Engineer: The starting design is an antibody Fv against a DUF488 domain-containing protein from Microbacterium. How does it sit?

Target sequence: MIGIGYEGLSGDQLVASLKAEGIEVLVDVRLTPLSRKPGLSKRALSAALTAAGIRYVHDRRLGNPKENRSAYADAASEDGVAARARYRELISGGEGADAVRELAALAEEHAVAVLCFEADQTHCHREQVIAAVKEVVTSVLV

Starting design: VH: QVQLVQSGAEVKKPGSSVKVSCKASGGDFKRLRISWVRQAPGQGLEWMGGIALRLDVTNYAQKFQGRVTITADESSAYMELSSLRSEDTAVYYCATAEGKEYRGTLEYWGQGTLVTVSS VL: DIQMTQSPSTLSASVGDRVTITCRASQNISDYLAWYQQKPGKAPNLLIYKASNLHTGVPSRFSGSGSGTEFTLTISSLQPDDLATYYCQQYYRGSTFGQGTKVEVK

Backbone model:
């Protein structure tokens, strides 16, 4: 399972990267999958991936609330640490935890990539999604 | 149907290491979790650790943490146990399950590999 | 690590007897418990998964029950072929086996 950000990529470049990595399913963890870039809105991206034989899934339960995003730019700041803790709590219970468990089951069956905007994974909640999935597999793994 | 074939018996000196191989066939290897289980003569089963192959996630029993390393390639899993002692003399099994419903259980077992540690 | 305490350690019974083996987990493991049968000189065989589901090909005289911390394996009518050692396994977090129950047929 890998993370991918579309910052600095066209829709065609994103799809080409996913194919080169052998990805079978793209899981979009943007709360609102909107983009002004060609091919990167939910509708356009889904169509391009389907044409390439890649399944597209959007999971809002793994989205980062808008008010929680700006602090991700500085991971070391008090605000950056607090924002990451709030997101971790959000996906540790309720629908978020269900989404993580479902993603973990999917990721053992298929080659999965997790999508958000930032090219740098340390500036995006997707690294916390990936960590949570691995933790669930470790906890349920024999 | 998954089949697991292990490497042959080994005789080792105390302080050395052993690496046992487990070749899988007849299934989708990357969808498997491979566990390693040992059994000393006349004793019970002891889970050593396992690997979830697609995610490359390993987990080890506390007793073996720091001495065991589980790895894999395209069709085989490997268990390496270091700093061997006489009490490590046992039959070592690899085991797996196929399909979501059985995941975490030990449905298919290798034939076992006897490792004897003696001076 | 989650501890699994299995009882009894050894059990002697006559053909036709109802046999019950118990396993206790040190913490809640939901229903992530499996039972295995091992005959001398052979690898273990899976009998029961998810506490109560009978694995394909296992005789219907075997059944499993329980959830949380207390689990049982029942053999409704012991047969000579049931001479073996039985193990429980939790697979909720990592894995742990019980100590085993040796069943001897009188």
């Amino acid at each position: 399972m890998i993370g991918i950000g579309y910052e600095g990529l066209s829709g065609d470049q994103l799809v080409a990267s996913l194919k080169a990595e052998g990805i079978e399913v793209l899981v979009d963890v943007r709360l609102t999958p909107l983009s002004r870039k060609p091919g990167l809105s939910k509708r356009a991206l889904s169509a391009a991936l389907t044409a390439a034989g890649i399944r597209y899934v959007h999971d809002r339960r793994l989205g980062n609330p808008k008010e929680n995003r700006s602090a991700y730019a500085d991971a070391a700041s008090e605000d950056g640490v607090a924002a990451r803790a709030r997101y971790r709590e959000l996906i540790s219970g309720g629908e978020g935890a269900d989404a993580v468990r479902e993603l973990a089951a999917l990721a053992e069956e298929h080659a999965v990539a997790v999508l958000c905007f930032e090219a740098d994974q340390t500036h995006c909640h997707r690294e916390q999604v990936i960590a949570a999935v691995k933790e669930v597999v470790t906890s349920v793994l024999v | 149907q998954v089949q697991l074939v292990q490497s042959g018996a080994e005789v080792k000196k105390p302080g050395s290491s052993v690496k046992v191989s487990c070749k899988a066939s007849g299934g989708d290897f990357k969808r498997l979790r491979i566990s390693w289980v040992r059994q000393a003569p006349g004793q019970g089963l002891e889970w050593m650790g396992g690997i979830a192959l697609r995610l490359d996630v390993t987990n080890y029993a506390q007793k073996f943490q720091g001495r065991v390393t589980i790895t894999a390639d395209e069709s085989s899993a490997y268990m390496e146990l270091s700093s061997l002692r006489s009490e490590d003399t046992a039959v070592y099994y690899c085991a797996t399950a196929e399909g979501k419903e059985y995941r975490g259980t030990l449905e298919y077992w290798g034939q076992g590999t006897l490792v004897t540690v003696s001076s | 690590d989650i501890q699994m305490t299995q009882s009894p350690s050894t059990l002697s019974a006559s053909v036709g007897d109802r046999v019950t083996i118990t396993c206790r987990a040190s913490q809640n493991i939901s229903d992530y418990l499996a039972w295995y049968q091992q005959k001398p000189g052979k690898a273990p065989n899976l009998l029961i998964y998810k506490a109560s589901n009978l694995h394909t090909g296992v005789p219907s005289r075997f059944s499993g029950s329980g959830s949380g911390t207390e689990f049982t394996l029942t053999i409704s009518s012991l047969q000579p072929d049931d001479l073996a050692t039985y193990y429980c396994q939790q697979y909720y977090r990592g894995s742990t086996f019980g100590q085993g129950t040796k069943v001897e047929v009188k």

Analyst: Mostly through VH, with residues numbered sequentially along each chain. VH R31, R33, R54 and R103 gather around the target's acidic E108 and E109. VH L55 and V57 lie against a largely nonpolar patch that includes target M1, A107 and V137. VH N59 hydrogen-bonds to the backbone of target T138, and VL R93 rests against target S139. All structures and outcomes here are model predictions, untested by experiment.

Engineer: The first step is VH L55→F. The leucine contacts target M1, A107, E108 and V137. What happens?

Analyst: The variant is predicted to bind worse. Phenylalanine reaches target V133 but gives up M1. Although new backbone hydrogen bonds appear nearby, VH V57 loses target V137 and T138, and VH R33 loses L141. The ring probably crowds its neighbours off the surface.

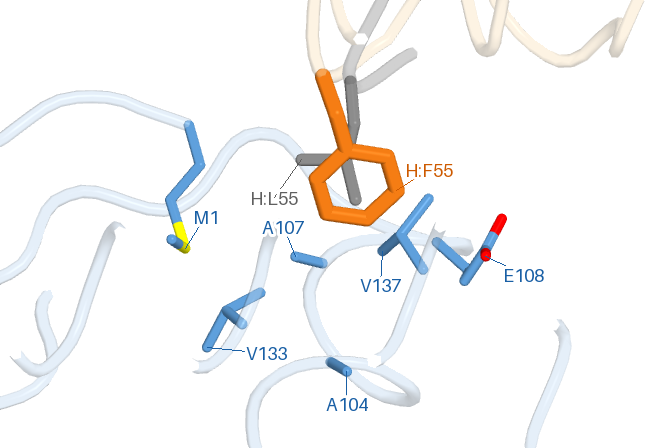
VH L55→F near target M1, A107, E108, V133 and V137, with the old side chain gray, the new one orange and target residues blue. Throughout, dashed lines are the polar contacts of just the one model drawn; the discussion ignores those that don't recur across predictions.

Engineer: What about VL H55→D, where the histidine has no steady contact with the target?

Analyst: Predicted binding is about the same, so the parent sequence stays. Aspartate makes no lasting contact either, and its charge is presumably too remote to matter.

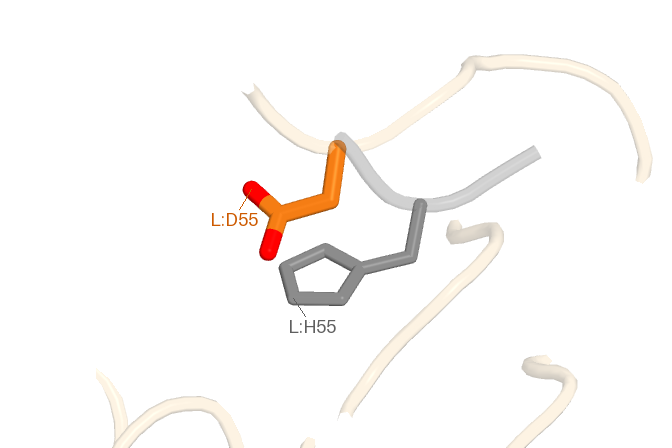
VL H55→D, with no target residue close enough to draw.

Engineer: VL G94 grazes target S139 and L141. How does G94→V fare?

Analyst: It is predicted to bind about as well, and is not kept. Valine brushes target L141 and V142, and VH S35 gains a hydrogen bond to the V142 backbone, without evident benefit.

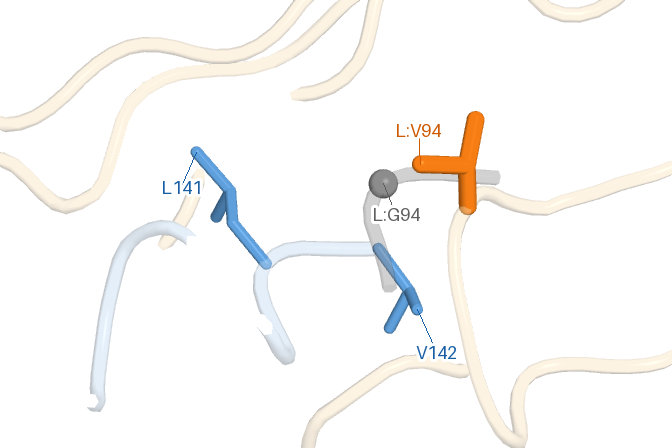
VL G94→V beside target L141 and V142.

Engineer: And VL Y91→F? The tyrosine only skims target V142.

Analyst: Again there is little change in predicted binding, and the tyrosine stays. Without the hydroxyl, even that faint contact fades, which suggests it contributes little.

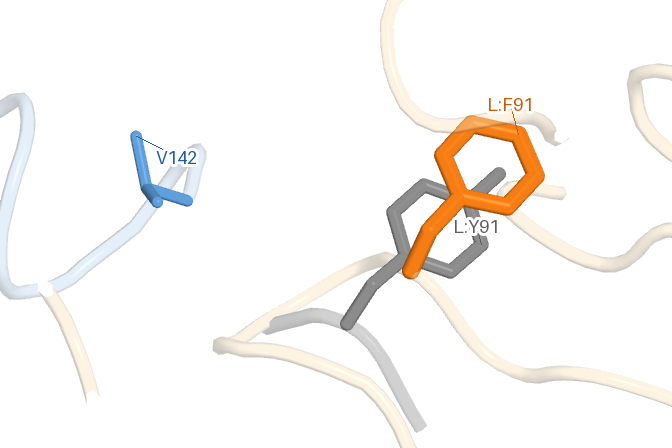
VL Y91→F near target V142.

Engineer: Next is VH L53→V, in CDR-H2. The leucine makes no consistent target contact.

Analyst: This one is predicted to bind better and becomes the parent sequence. Valine also stays off the target, and VH R103 stops leaning on target E108, so the contacts do not explain the gain. A shorter, branched side chain might help settle the loop carrying VH R54 and L55.

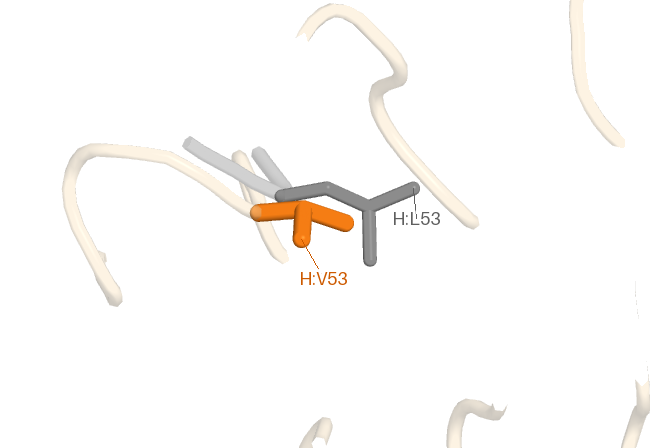
VH L53→V, with no target residue within drawing range.

Engineer: What does VH L55→P do? The leucine still sits against target M1, A107, E108 and V137.

Analyst: The design is predicted to bind far worse. Proline keeps those partners and adds a backbone hydrogen bond with target M1, but VH R31 loses its packing and hydrogen bond with target E109, and VH R103 loses its salt bridge there. Proline restricts the backbone, so it may shift how the loops meet the target. Local contacts alone can mislead.

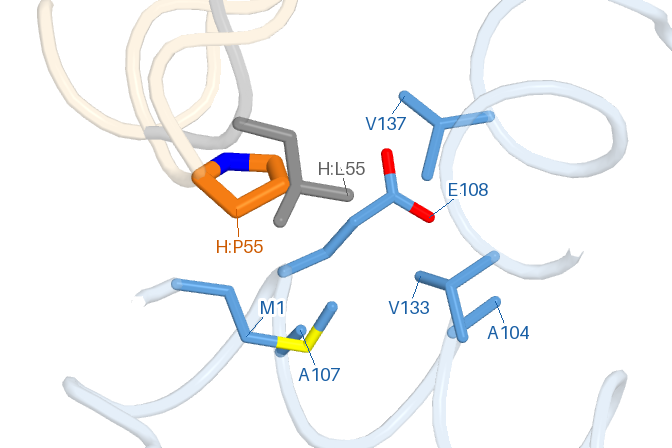
VH L55→P among target M1, A104, A107, E108, V133 and V137.

Engineer: Now VH L106→F, in CDR-H3, where the leucine has no stable target partner.

Analyst: It is predicted to bind better, and is carried forward. The ring reaches target V142, as does VL S95. Hydrogen bonds also form from VH N59 to the backbone of target L141, and between the backbones of VL G94 and target V140. The larger side chain seems to help seat the target's nonpolar tail.

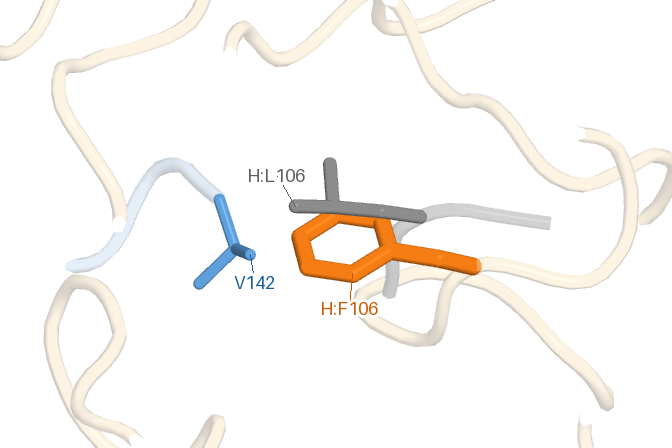
VH L106→F next to target V142.

Engineer: This step pairs VH I51→L with VL G94→K. The isoleucine lightly touches target L141, and the glycine has that backbone bond to V140.

Analyst: Together they are predicted to bind better, and both enter the parent sequence. The leucine still only grazes L141, while the lysine loses the V140 bond and brushes V142. VH W47 now meets both L141 and V142, and VH R33 meets L141, whereas VH F106, VL Y91 and VL S95 lose their packing with V142. The tail may settle better against the tryptophan, but neither substitution can be credited alone.

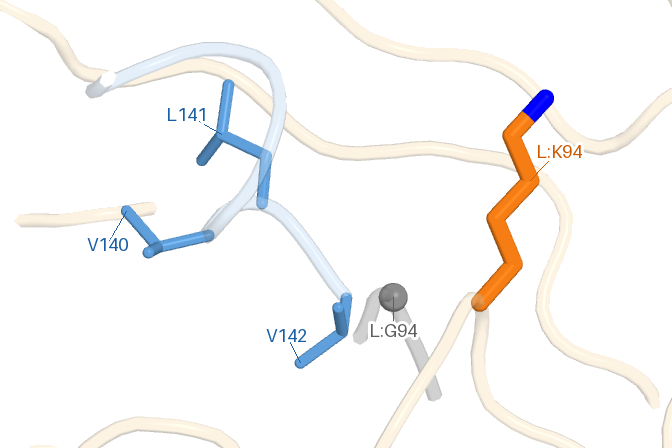
VL G94→K alongside target V140, L141 and V142.

Engineer: How does VH L55→F behave in this parent sequence? The leucine has the same target partners as before.

Analyst: Here it is predicted to bind far worse. The ring again trades target M1 for V133. VH R54 moves a hydrogen bond from the backbone of target E108 to A107, VH V57 loses T138, and VH W47 loses L141. In both backgrounds, the likely problem is bulk that disturbs neighbouring contacts.

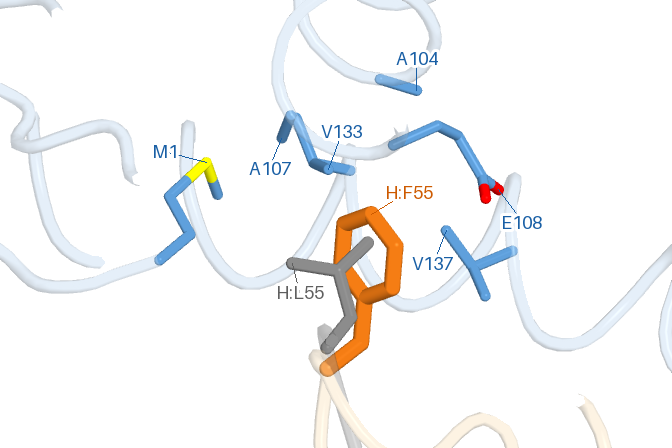
VH L55→F with target M1, A104, A107, E108, V133 and V137.

Engineer: VH T58 makes glancing contact with target T138 and L141. What comes of T58→Q?

Analyst: Predicted binding holds level, and the threonine remains. Glutamine makes the same light contacts, so its extra length apparently finds no use.

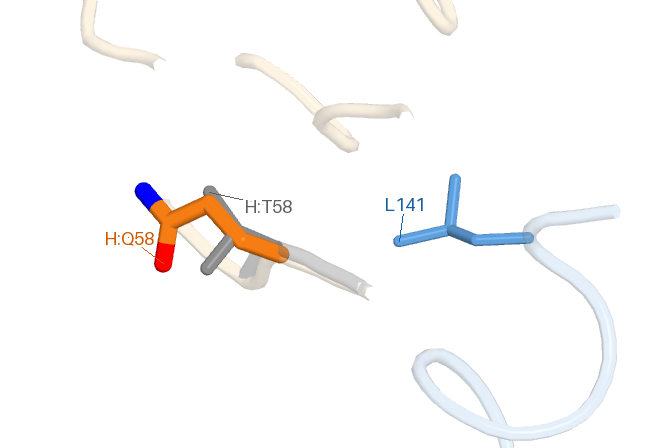
VH T58→Q near target L141.

Engineer: And VL S95→F? The serine hydrogen-bonds to the backbone of target V142 through both its backbone and its side chain.

Analyst: That variant is predicted to bind far worse. Phenylalanine lies against target L141, but the bonds to V142 vanish. VH W47 loses L141 and V142, and VH A52 loses L141. The ring has no hydroxyl to offer and probably displaces the tail.

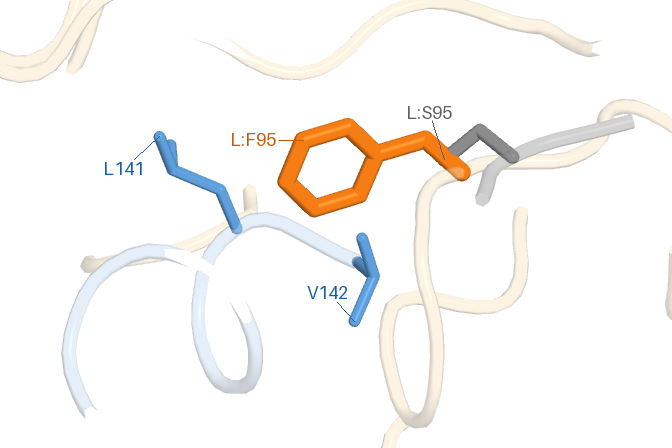
VL S95→F beside target L141 and V142.

Engineer: What about VH K30→N? The lysine just brushes target E108.

Analyst: It is predicted to bind much the same, and is not adopted. Asparagine brushes E108 too. A positive charge that is merely near this acidic patch seems dispensable.

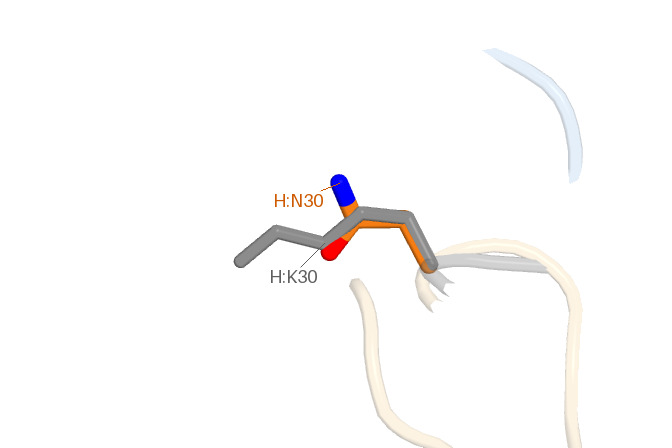
VH K30→N, with no target residue near enough to show.

Engineer: Then VH R54→H. The arginine hydrogen-bonds to the backbones of target E108 and E109 and rests against E108 and H110.

Analyst: With histidine, the design is predicted to bind far worse. The packing survives, but the hydrogen bonding shifts to the backbone of target H110. VH L55 also loses E108, while VH R33 picks up V140. Histidine is shorter and mostly neutral, so it likely cannot match arginine's reach to the carbonyls at the helix end.

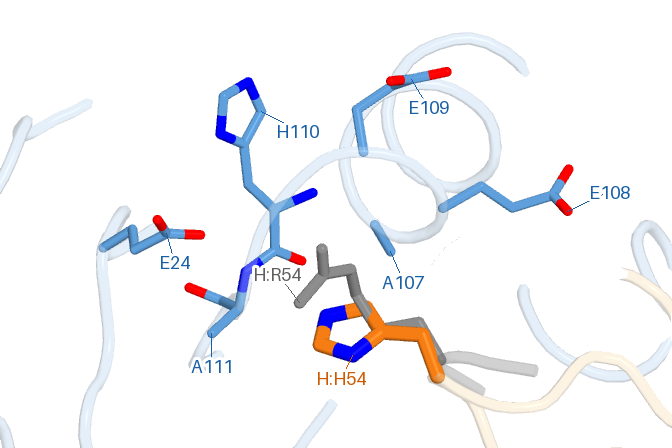
VH R54→H near target E24, A107, E108, E109, H110 and A111.

Engineer: What of VH R33→E together with VL K94→R? The arginine forms a salt bridge with target E108 and contacts L141, and the lysine skims V142.

Analyst: The pair is predicted to bind worse and is dropped. VH E33 keeps L141 but puts a negative charge beside target E108. VL R94 still only skims V142, and VH R103 gains contact with V140. Repulsion in place of a salt bridge is the plausible cause, though the two substitutions are not separated.

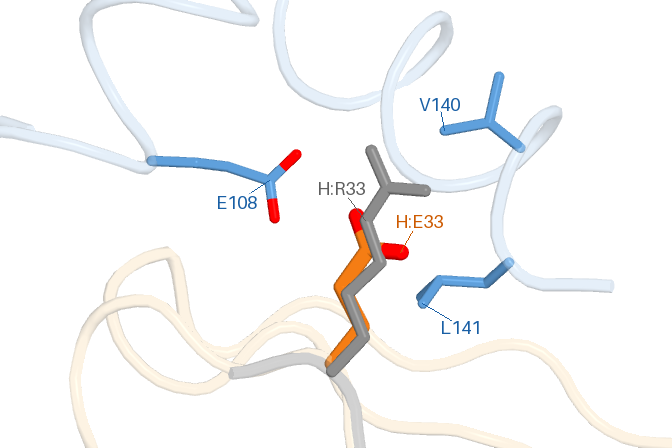
VH R33→E near target E108, V140 and L141.

Engineer: Which design is best overall?

Analyst: The one carrying VH I51→L, L53→V and L106→F with VL G94→K. It is predicted to bind far better than the start, and its modelled interface is confident.

Final design: VH: QVQLVQSGAEVKKPGSSVKVSCKASGGDFKRLRISWVRQAPGQGLEWMGGLAVRLDVTNYAQKFQGRVTITADESSAYMELSSLRSEDTAVYYCATAEGKEYRGTFEYWGQGTLVTVSS VL: DIQMTQSPSTLSASVGDRVTITCRASQNISDYLAWYQQKPGKAPNLLIYKASNLHTGVPSRFSGSGSGTEFTLTISSLQPDDLATYYCQQYYRKSTFGQGTKVEVK

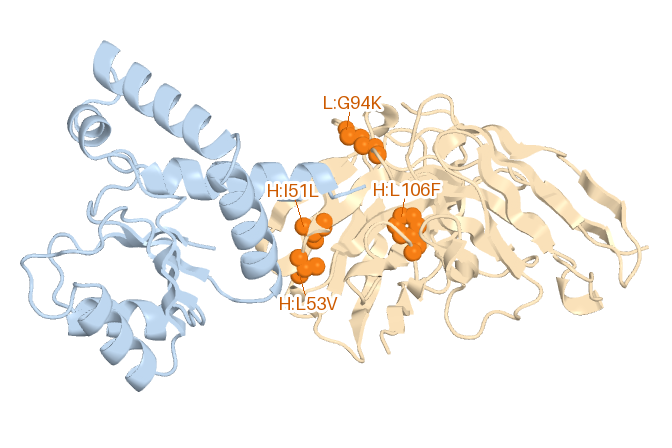
The whole final complex, with the target pale blue, the binder pale orange and side chains that differ from the start as orange spheres.

Engineer: So what does this target want from a binder?

Analyst: Around target E108 and E109, the predictions favor arginines: VH R33 for the salt bridge, and VH R31 and R54 for backbone hydrogen bonds. On the patch around target A107 and V137, they favor moderate aliphatic side chains, VH L55 and V57. For target L141 and V142, they favor nonpolar support from VH W47 and A52, with VH N59 and a small, polar VL S95 bonding to the backbone. Valine at VH 53 and phenylalanine at VH 106 are also favored, though neither is a main contact in the final model. They disfavor phenylalanine or proline at VH 55, histidine at VH 54, a bulky ring at VL 95 and, probably, an acidic residue facing target E108.